# Point mutations in a minibinder against a Micrococcaceae DUF4862 protein

The starting design was a 73-residue helical minibinder that sat against a DUF4862 domain-containing protein from Micrococcaceae, touching it with helices 1 and 3, the loop after helix 1, and its C-terminal tail. All structures and binding effects described here were inferred by computation, and none was observed experimentally.

Target sequence: MSLIVGAYPAQPEGFTQRQFFEAIAQIPAIRGLEVPYRATGGDPWPAGAPAGWSAVVTAIPGTMQRVGLDRHFGLASVDPEGRRAAIDFTAGVREYVTGLRDQGHPVEAVALHSAPPWRGAAPAFAESLAEILDWDWSGTSLVVEHCDAPRQGRDPEKGFLSIQAEIDVVRSLKDRGHGIGMLVNWARSVIETRQSRTAAEHIAYARDAGVLSGLMFSGCSGEATEFGYPWIDAHLPAVEVEGAPVSSLLNAREIARCLRAAGELPITGFKVGLPQDAVSAEDRASLLRQMCALMAANVPAGRS

Starting binder sequence: SDEEKKKIFKKYFDQIPYLADKLSKIDKSEKFKNALKRAKDLYEEAKKGVSDEHVKKVKELYDEYGELFYGKL

Modelled complex:
Amino acid sequence: MSLIVGAYPAQPEGFTQRQFFEAIAQIPAIRGLEVPYRATGGDPWPAGAPAGWSAVVTAIPGTMQRVGLDRHFGLASVDPEGRRAAIDFTAGVREYVTGLRDQGHPVEAVALHSAPPWRGAAPAFAESLAEILDWDWSGTSLVVEHCDAPRQGRDPEKGFLSIQAEIDVVRSLKDRGHGIGMLVNWARSVIETRQSRTAAEHIAYARDAGVLSGLMFSGCSGEATEFGYPWIDAHLPAVEVEGAPVSSLLNAREIARCLRAAGELPITGFKVGLPQDAVSAEDRASLLRQMCALMAANVPAGRS
Amino acid sequence: SDEEKKKIFKKYFDQIPYLADKLSKIDKSEKFKNALKRAKDLYEEAKKGVSDEHVKKVKELYDEYGELFYGKL
Repeated sequence: MSLIVGAYPAQPEGFTQRQFFEAIAQIPAIRGLEVPYRATGGDPWPAGAPAGWSAVVTAIPGTMQRVGLDRHFGLASVDPEGRRAAIDFTAGVREYVTGLRDQGHPVEAVALHSAPPWRGAAPAFAESLAEILDWDWSGTSLVVEHCDAPRQGRDPEKGFLSIQAEIDVVRSLKDRGHGIGMLVNWARSVIETRQSRTAAEHIAYARDAGVLSGLMFSGCSGEATEFGYPWIDAHLPAVEVEGAPVSSLLNAREIARCLRAAGELPITGFKVGLPQDAVSAEDRASLLRQMCALMAANVPAGRS
Repeated sequence: SDEEKKKIFKKYFDQIPYLADKLSKIDKSEKFKNALKRAKDLYEEAKKGVSDEHVKKVKELYDEYGELFYGKL
């Protein structure tokens, strides 16, 4: 199995960052990185990461920072100015993708999101994506990453469109010939309903609709941990990983279940945050190594 | 324009206590501790009247808090 790894939640800052990326570069299972596009732009390719590794660019950090300043900001916004601002923001993402490709890094996909919470609608999201898909992406695919949708009696972490609304939009665009699909994040689906089984259900919904393109594992907990408050979207490691919260709901059984439900996909991997006590480049690299091993141990028979 | 500067400063600064509360539960870095001090100092200065420099500083602080909190999403 060849993995895309979101390392940016666990990577060190400063002079040990190169050591961290040099260490994870020795993990054979990793083919590339999920890298963030922030409100201020995309990260430089990390020193020490192999130049031949590919990228999946995620717009979620910049999207959420912009929503924090403007509740109308988002590709799904019913407010025309907020929707246009998000399209302009996405033009910056395209420029970052071009820059990565010019430096020799393949860019497999860009992950986009149906912000804002409370003020979004599927038709607006479809219009935005149709406009963006007309741009030249030079073979980079687009995916919509599902985040927790609002549920009665709960404040959401992200509060974006329901997975069914996102699937309907993506399927309509794909039926018109566009290169677009869905990406499921394990924790973001589970946070939505507070039930571990929701991740496999969301996978099945997207697969049955013919639009599943990616699966990224992250964990969550119904209890407060060193990662934060209950149900925080903070990318907990699987419970089997040394230093992981004992209450992490992500485990080997859920990894195996979701890999079986998904089948083979263009994008498979994980994104995990740092346990409180993992301070050295070696501890951080060990976190990712253990997650890679856990993924490999739970690949369905006949798929390697 | 004094009113416009005050409105812009408030837009950015109103998010800082929220982000600081969230970060205090998850971030032990010196970068965050430094940002807390600078936010407190900026708030006290801006009580006396919002200048162009205060608007610049609050945007920089929001970007820093945003990177600390949203940058790992």

Binder Lys11, Tyr12, Gln15, Tyr62 and Tyr70 rested on the target helix bearing Met64, Gln65, Gly68 and Leu69. Binder Lys22 and Ile26 met target loop residues Tyr229 and Ile232. The backbone of binder residues 71–73 hydrogen-bonded to target Arg38, His235, Tyr8 and Lys271, and the terminal Leu73 lay against target Ile60, Met64 and Lys158.

1. Gly66→Ser moved predicted binding upward. In helix 3, both glycine and serine only grazed target Gln65, so the contacts did not explain the gain. Replacing a flexible glycine may have steadied the helix. This mutant became the working design, the base for further mutation.

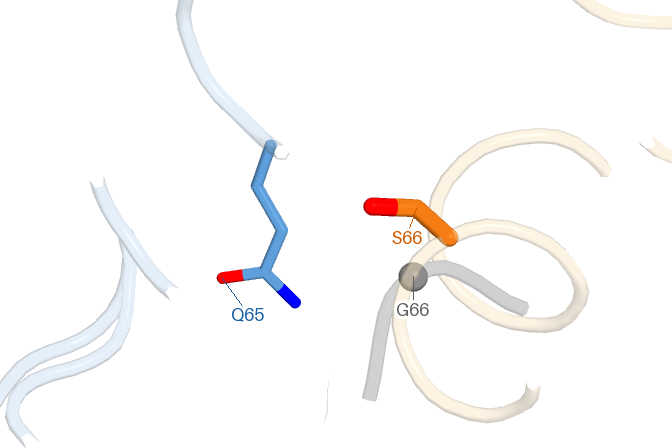
Gly66→Ser near target Gln65, with the old side chain in gray, the new one in orange and target residues in blue. Throughout, dashed lines are the polar contacts of just the one model drawn; the discussion ignores those that don't recur across predictions.

2. The Asp27→Asn mutant's predicted affinity was about the same as the working design's. This loop residue brushed target Pro275 with or without its negative charge, which apparently mattered little there. Asp27 stayed.

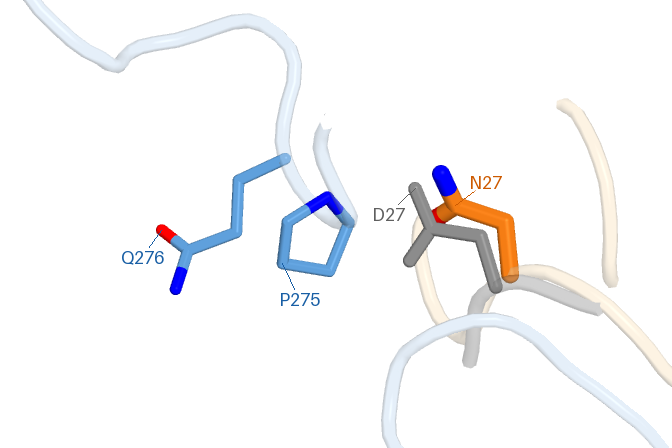
Asp27→Asn with target Pro275 and Gln276.

3. Adding Lys72→Arg was expected to make little difference to binding. Arginine preserved this tail position's contact with target Pro9 and its backbone hydrogen bond to target His235, and added a salt bridge to target Glu13. The extra charge pair brought no evident benefit, and Lys72 was retained.

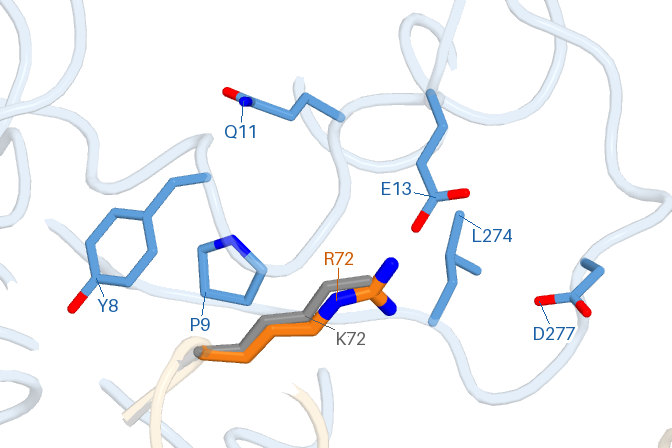
Lys72→Arg with target Tyr8, Pro9, Glu13 and neighboring residues.

4. Applied to the working design, Leu73→Asp was computed to be roughly binding-neutral. The terminal residue lost contact with target Met64 but gained a salt bridge to target Lys158 and backbone hydrogen bonds to target Arg188 and His235. It also brought a negative charge close to target Asp233. Repulsion and lost nonpolar packing may have offset the polar gains. Leu73 remained.

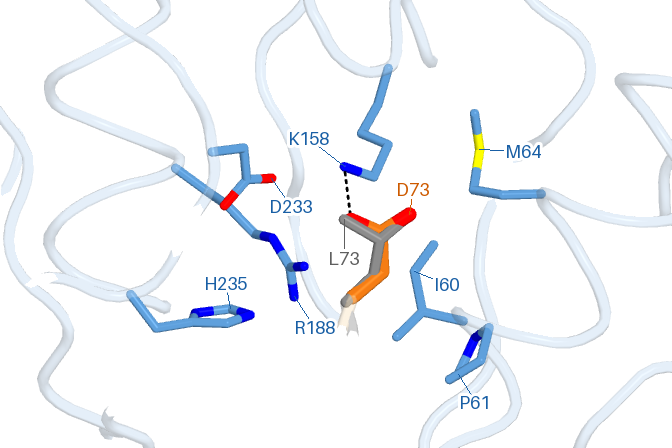
Leu73→Asp among target Met64, Lys158, Arg188, Asp233 and His235.

5. The Phe69→Tyr mutant was predicted to bind less strongly. Phenylalanine, near the end of helix 3, had only skimmed target Tyr229, whereas tyrosine hydrogen-bonded to it. A hydroxyl must give up bonds to water on entering an interface, and this one may not have repaid the cost. The mutation was dropped.

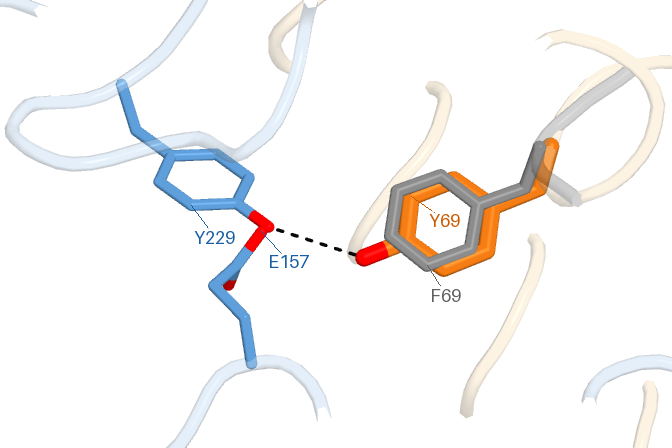
Phe69→Tyr with target Glu157 and Tyr229.

6. The Asp27→Asn/Lys72→Arg mutant, as modelled, engaged the target about as strongly as the working design did. Asn27 now hydrogen-bonded to the backbone of target Pro275. Arg72 added a bond to the backbone of target Pro9 and a salt bridge to target Asp277, but approached the like-charged target Arg284. Two individually neutral mutations thus stayed neutral together, and neither was kept.

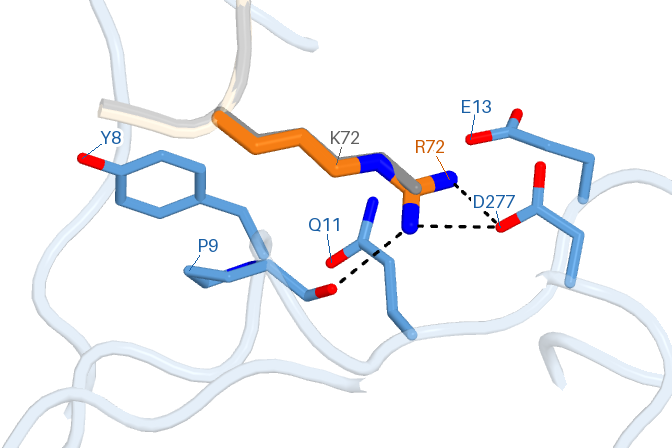
Lys72→Arg in the double mutant, with target Pro9, Glu13 and Asp277.

7. For Lys10→Glu, the predicted direction of binding was upward. Neither residue at this helix 1 position made a lasting contact with the target, so the interface offered no direct explanation. The charge reversal might have eased repulsion within the lysine-rich helix or improved longer-range electrostatics. Glu10 joined Ser66 in the working design.

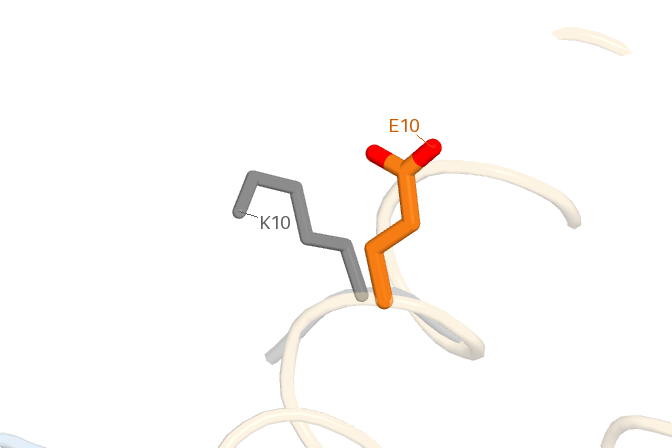
Lys10→Glu, with no target residue near enough to be drawn.

8. Lys72→Arg, now on the Glu10 background, seemingly left computed affinity where it was. Arginine kept lysine's contacts with target Pro9 and His235 and added a hydrogen bond to the Pro9 backbone. Its extra partners differed from one model to another, which suggested that it had no strongly preferred site. Lys72 again stayed.

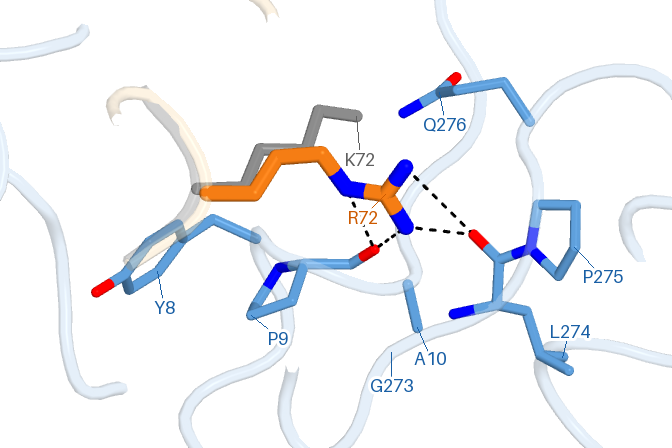
Lys72→Arg with target Tyr8 to Ala10 and Gly273 to Gln276.

9. Introducing Lys22→Ala/Glu67→Asp was predicted to make binding far weaker. In helix 1, alanine lost the packing that lysine had made on target Tyr229. In helix 3, Glu67 had formed a salt bridge to target Arg38 and a hydrogen bond to target Gln65, and the shorter aspartate kept only the first of these. Binder Gln15 and Tyr62 also lost touch with target Gly68. Side-chain reach plausibly mattered, though the loss could not be assigned to either mutation alone. Both were discarded.

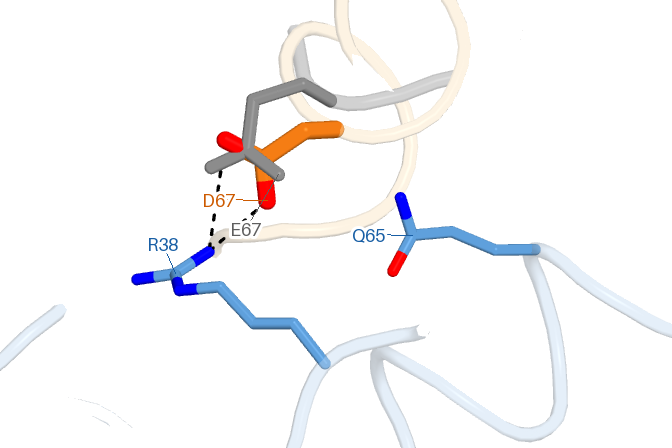
Glu67→Asp with target Arg38 and Gln65.

10. On the working design, Lys72→Thr was about neutral for predicted binding. Threonine still lay against target Pro9 and bonded through its backbone to target His235, although neighboring binder Leu73 lost the backbone bonds it had by then formed to target Arg188 and His235. Position 72 seemed to need neither length nor positive charge. The working design was unchanged.

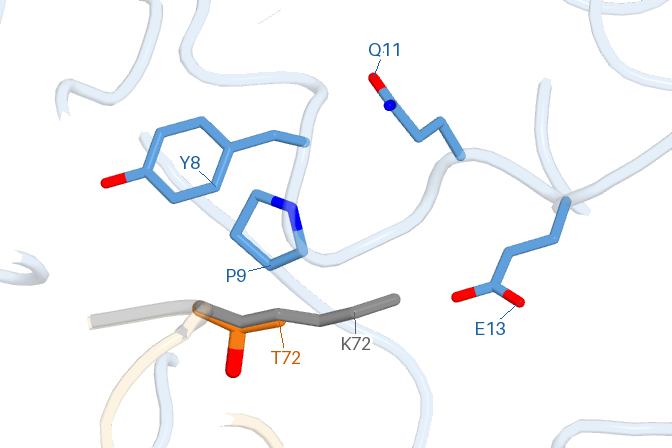
Lys72→Thr with target Tyr8, Pro9, Gln11 and Glu13.

11. The Ile26→Tyr/Leu73→Ile mutant was expected to bind much less strongly. In the loop, tyrosine kept contact with target Ile232 and also reached target Gly228. At the terminus, isoleucine added packing on target Pro61, but the backbone bonds to target Arg188, His235 and Lys271 disappeared, leaving only that to target Tyr8. Poorer anchoring of the tail was one plausible cause, but the bulkier loop residue could also have contributed. Neither mutation was carried forward.

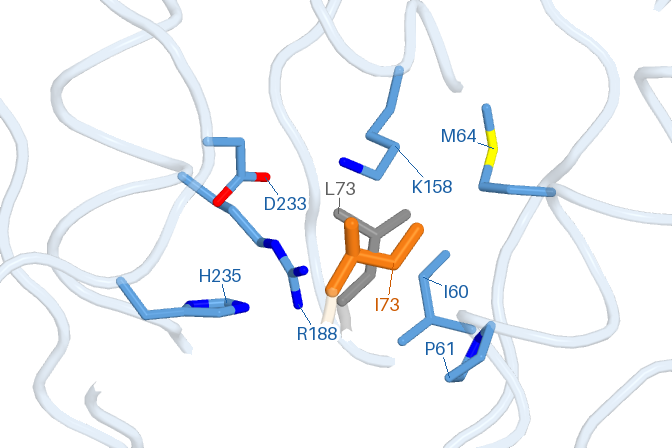
Leu73→Ile among target Ile60, Pro61, Met64, Arg188 and His235.

12. In the model, the Lys28→Pro mutant held the target about as well as the working design did. Neither loop residue touched the target consistently. Binder Leu73 lost its backbone bonds to target Arg188 and His235, again without evident cost, as in mutant 10. Lys28 was retained.

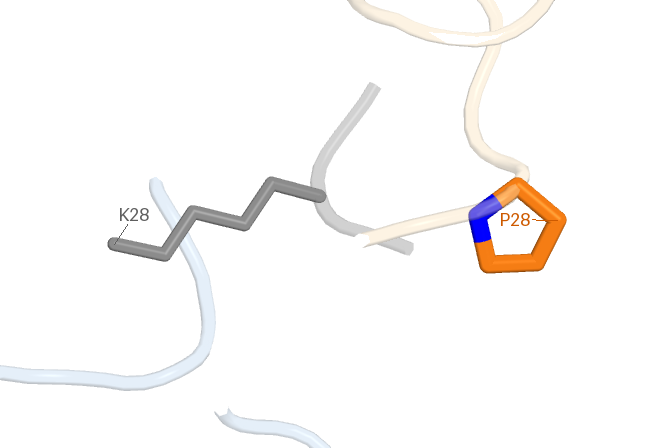
Lys28→Pro, with the old binder laid onto the new pose and no target residue close enough to be drawn.

13. Lys25→Gly moved predicted binding downward. Lysine at the end of helix 1 had lain against target Tyr229, and glycine left no lasting contact. The methylene groups of lysine can cover an aromatic ring, so lost packing was a likely cause, perhaps along with a looser helix end. Lys25 stayed.

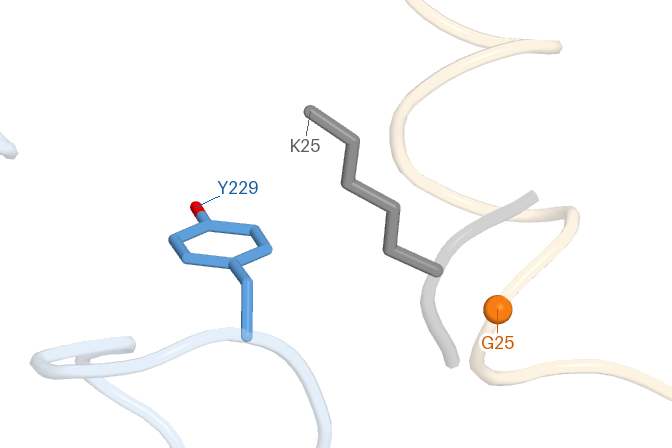
Lys25→Gly beside target Tyr229.

14. The Tyr62→His/Leu73→Thr mutant's computed affinity was higher than the working design's. In helix 3, histidine stayed on target Leu69 but gave up tyrosine's contacts with target Gly68 and the Gln65 backbone. Threonine lost contact with target Met64 and kept only the Tyr8 bond among leucine's backbone bonds to the target. However, it packed against target Ile60, Pro61 and Lys158, and its hydroxyl bonded to target Lys158 and Arg188, which seemed to suit this partly nonpolar, partly charged site. Binder Asp27, Lys28 and Ser29 also gained contacts with target Gln276, Pro275 and Asp277, respectively. Neither mutation could be credited alone, and both entered the working design.

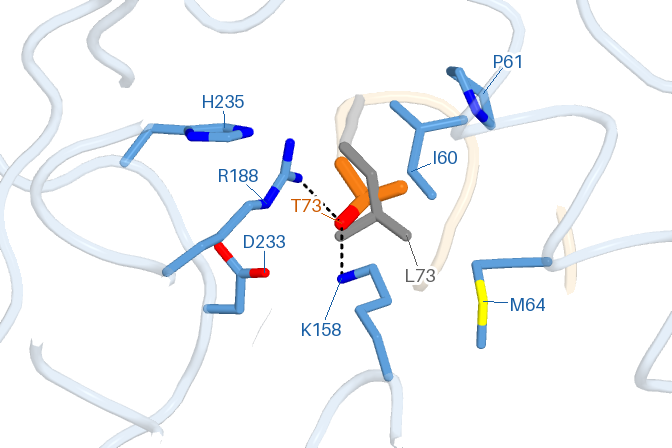
Leu73→Thr among target Ile60, Pro61, Met64, Lys158 and Arg188.

15. Adding Thr73→Ile was predicted to weaken binding. The hydroxyl's bonds vanished and the pose shifted. Residue 73 left target Tyr8, Ile60 and Pro61 to lie on target Ile232 and Asp233, now bonding to target Lys158 and Arg188 through its backbone. Binder Asp27 and Lys28 lost contacts with target residues 274–276. Both side chains are branched at the beta carbon, so threonine's advantage probably lay in its hydroxyl or smaller size. Thr73 was kept.

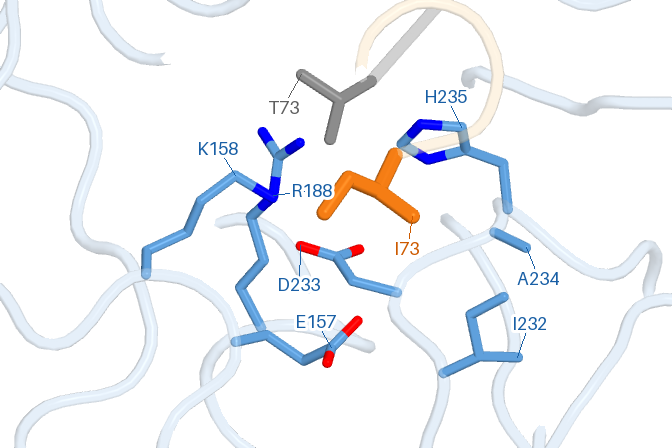
Thr73→Ile with target Lys158, Arg188, Ile232 and Asp233.

The best design overall was mutant 14, which carried Lys10→Glu/Tyr62→His/Gly66→Ser/Leu73→Thr. It was predicted to bind far better than the starting design, and its interface was modelled with confidence.

Final binder sequence: SDEEKKKIFEKYFDQIPYLADKLSKIDKSEKFKNALKRAKDLYEEAKKGVSDEHVKKVKELHDEYSELFYGKT

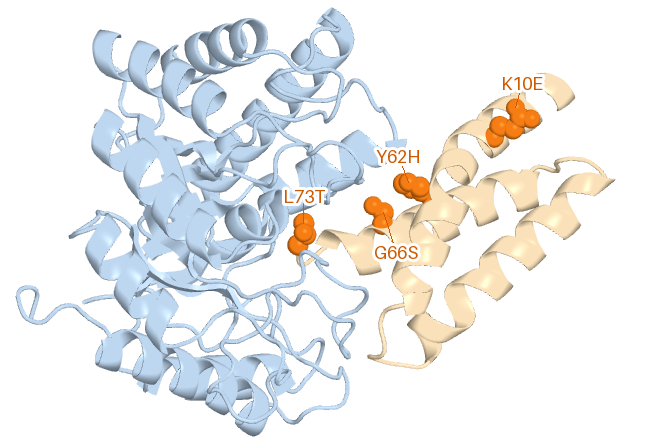
The final complex, with the target in pale blue, the binder in pale orange and side chains that differ from the start as orange spheres.

Taken together, the predictions favored a binder whose C-terminal backbone bonded to target Arg38, His235 and Tyr8. At binder position 73, a small hydroxyl-bearing threonine did best, paired with His62 on target Leu69. Aspartate there only matched leucine, and isoleucine was a residue to avoid. Position 72 accepted lysine, arginine or threonine about equally.

Around target Tyr229, the predictions favored a long side chain at binder position 25 over glycine, and phenylalanine over tyrosine at 69. They disfavored shortening binder Lys22 and Glu67 together, the first reaching target Tyr229 and the second target Arg38 and Gln65. In the best model, binder Tyr12 and Tyr70 covered target Leu69 and Met64, Ile26 lay on target Phe227 and Ile232, and binder residues 27–29 met the target's 274–277 loop. Glu10 and Ser66 improved predicted binding with little or no target contact, whereas an added hydrogen bond or salt bridge was not in itself a reliable sign of a better design.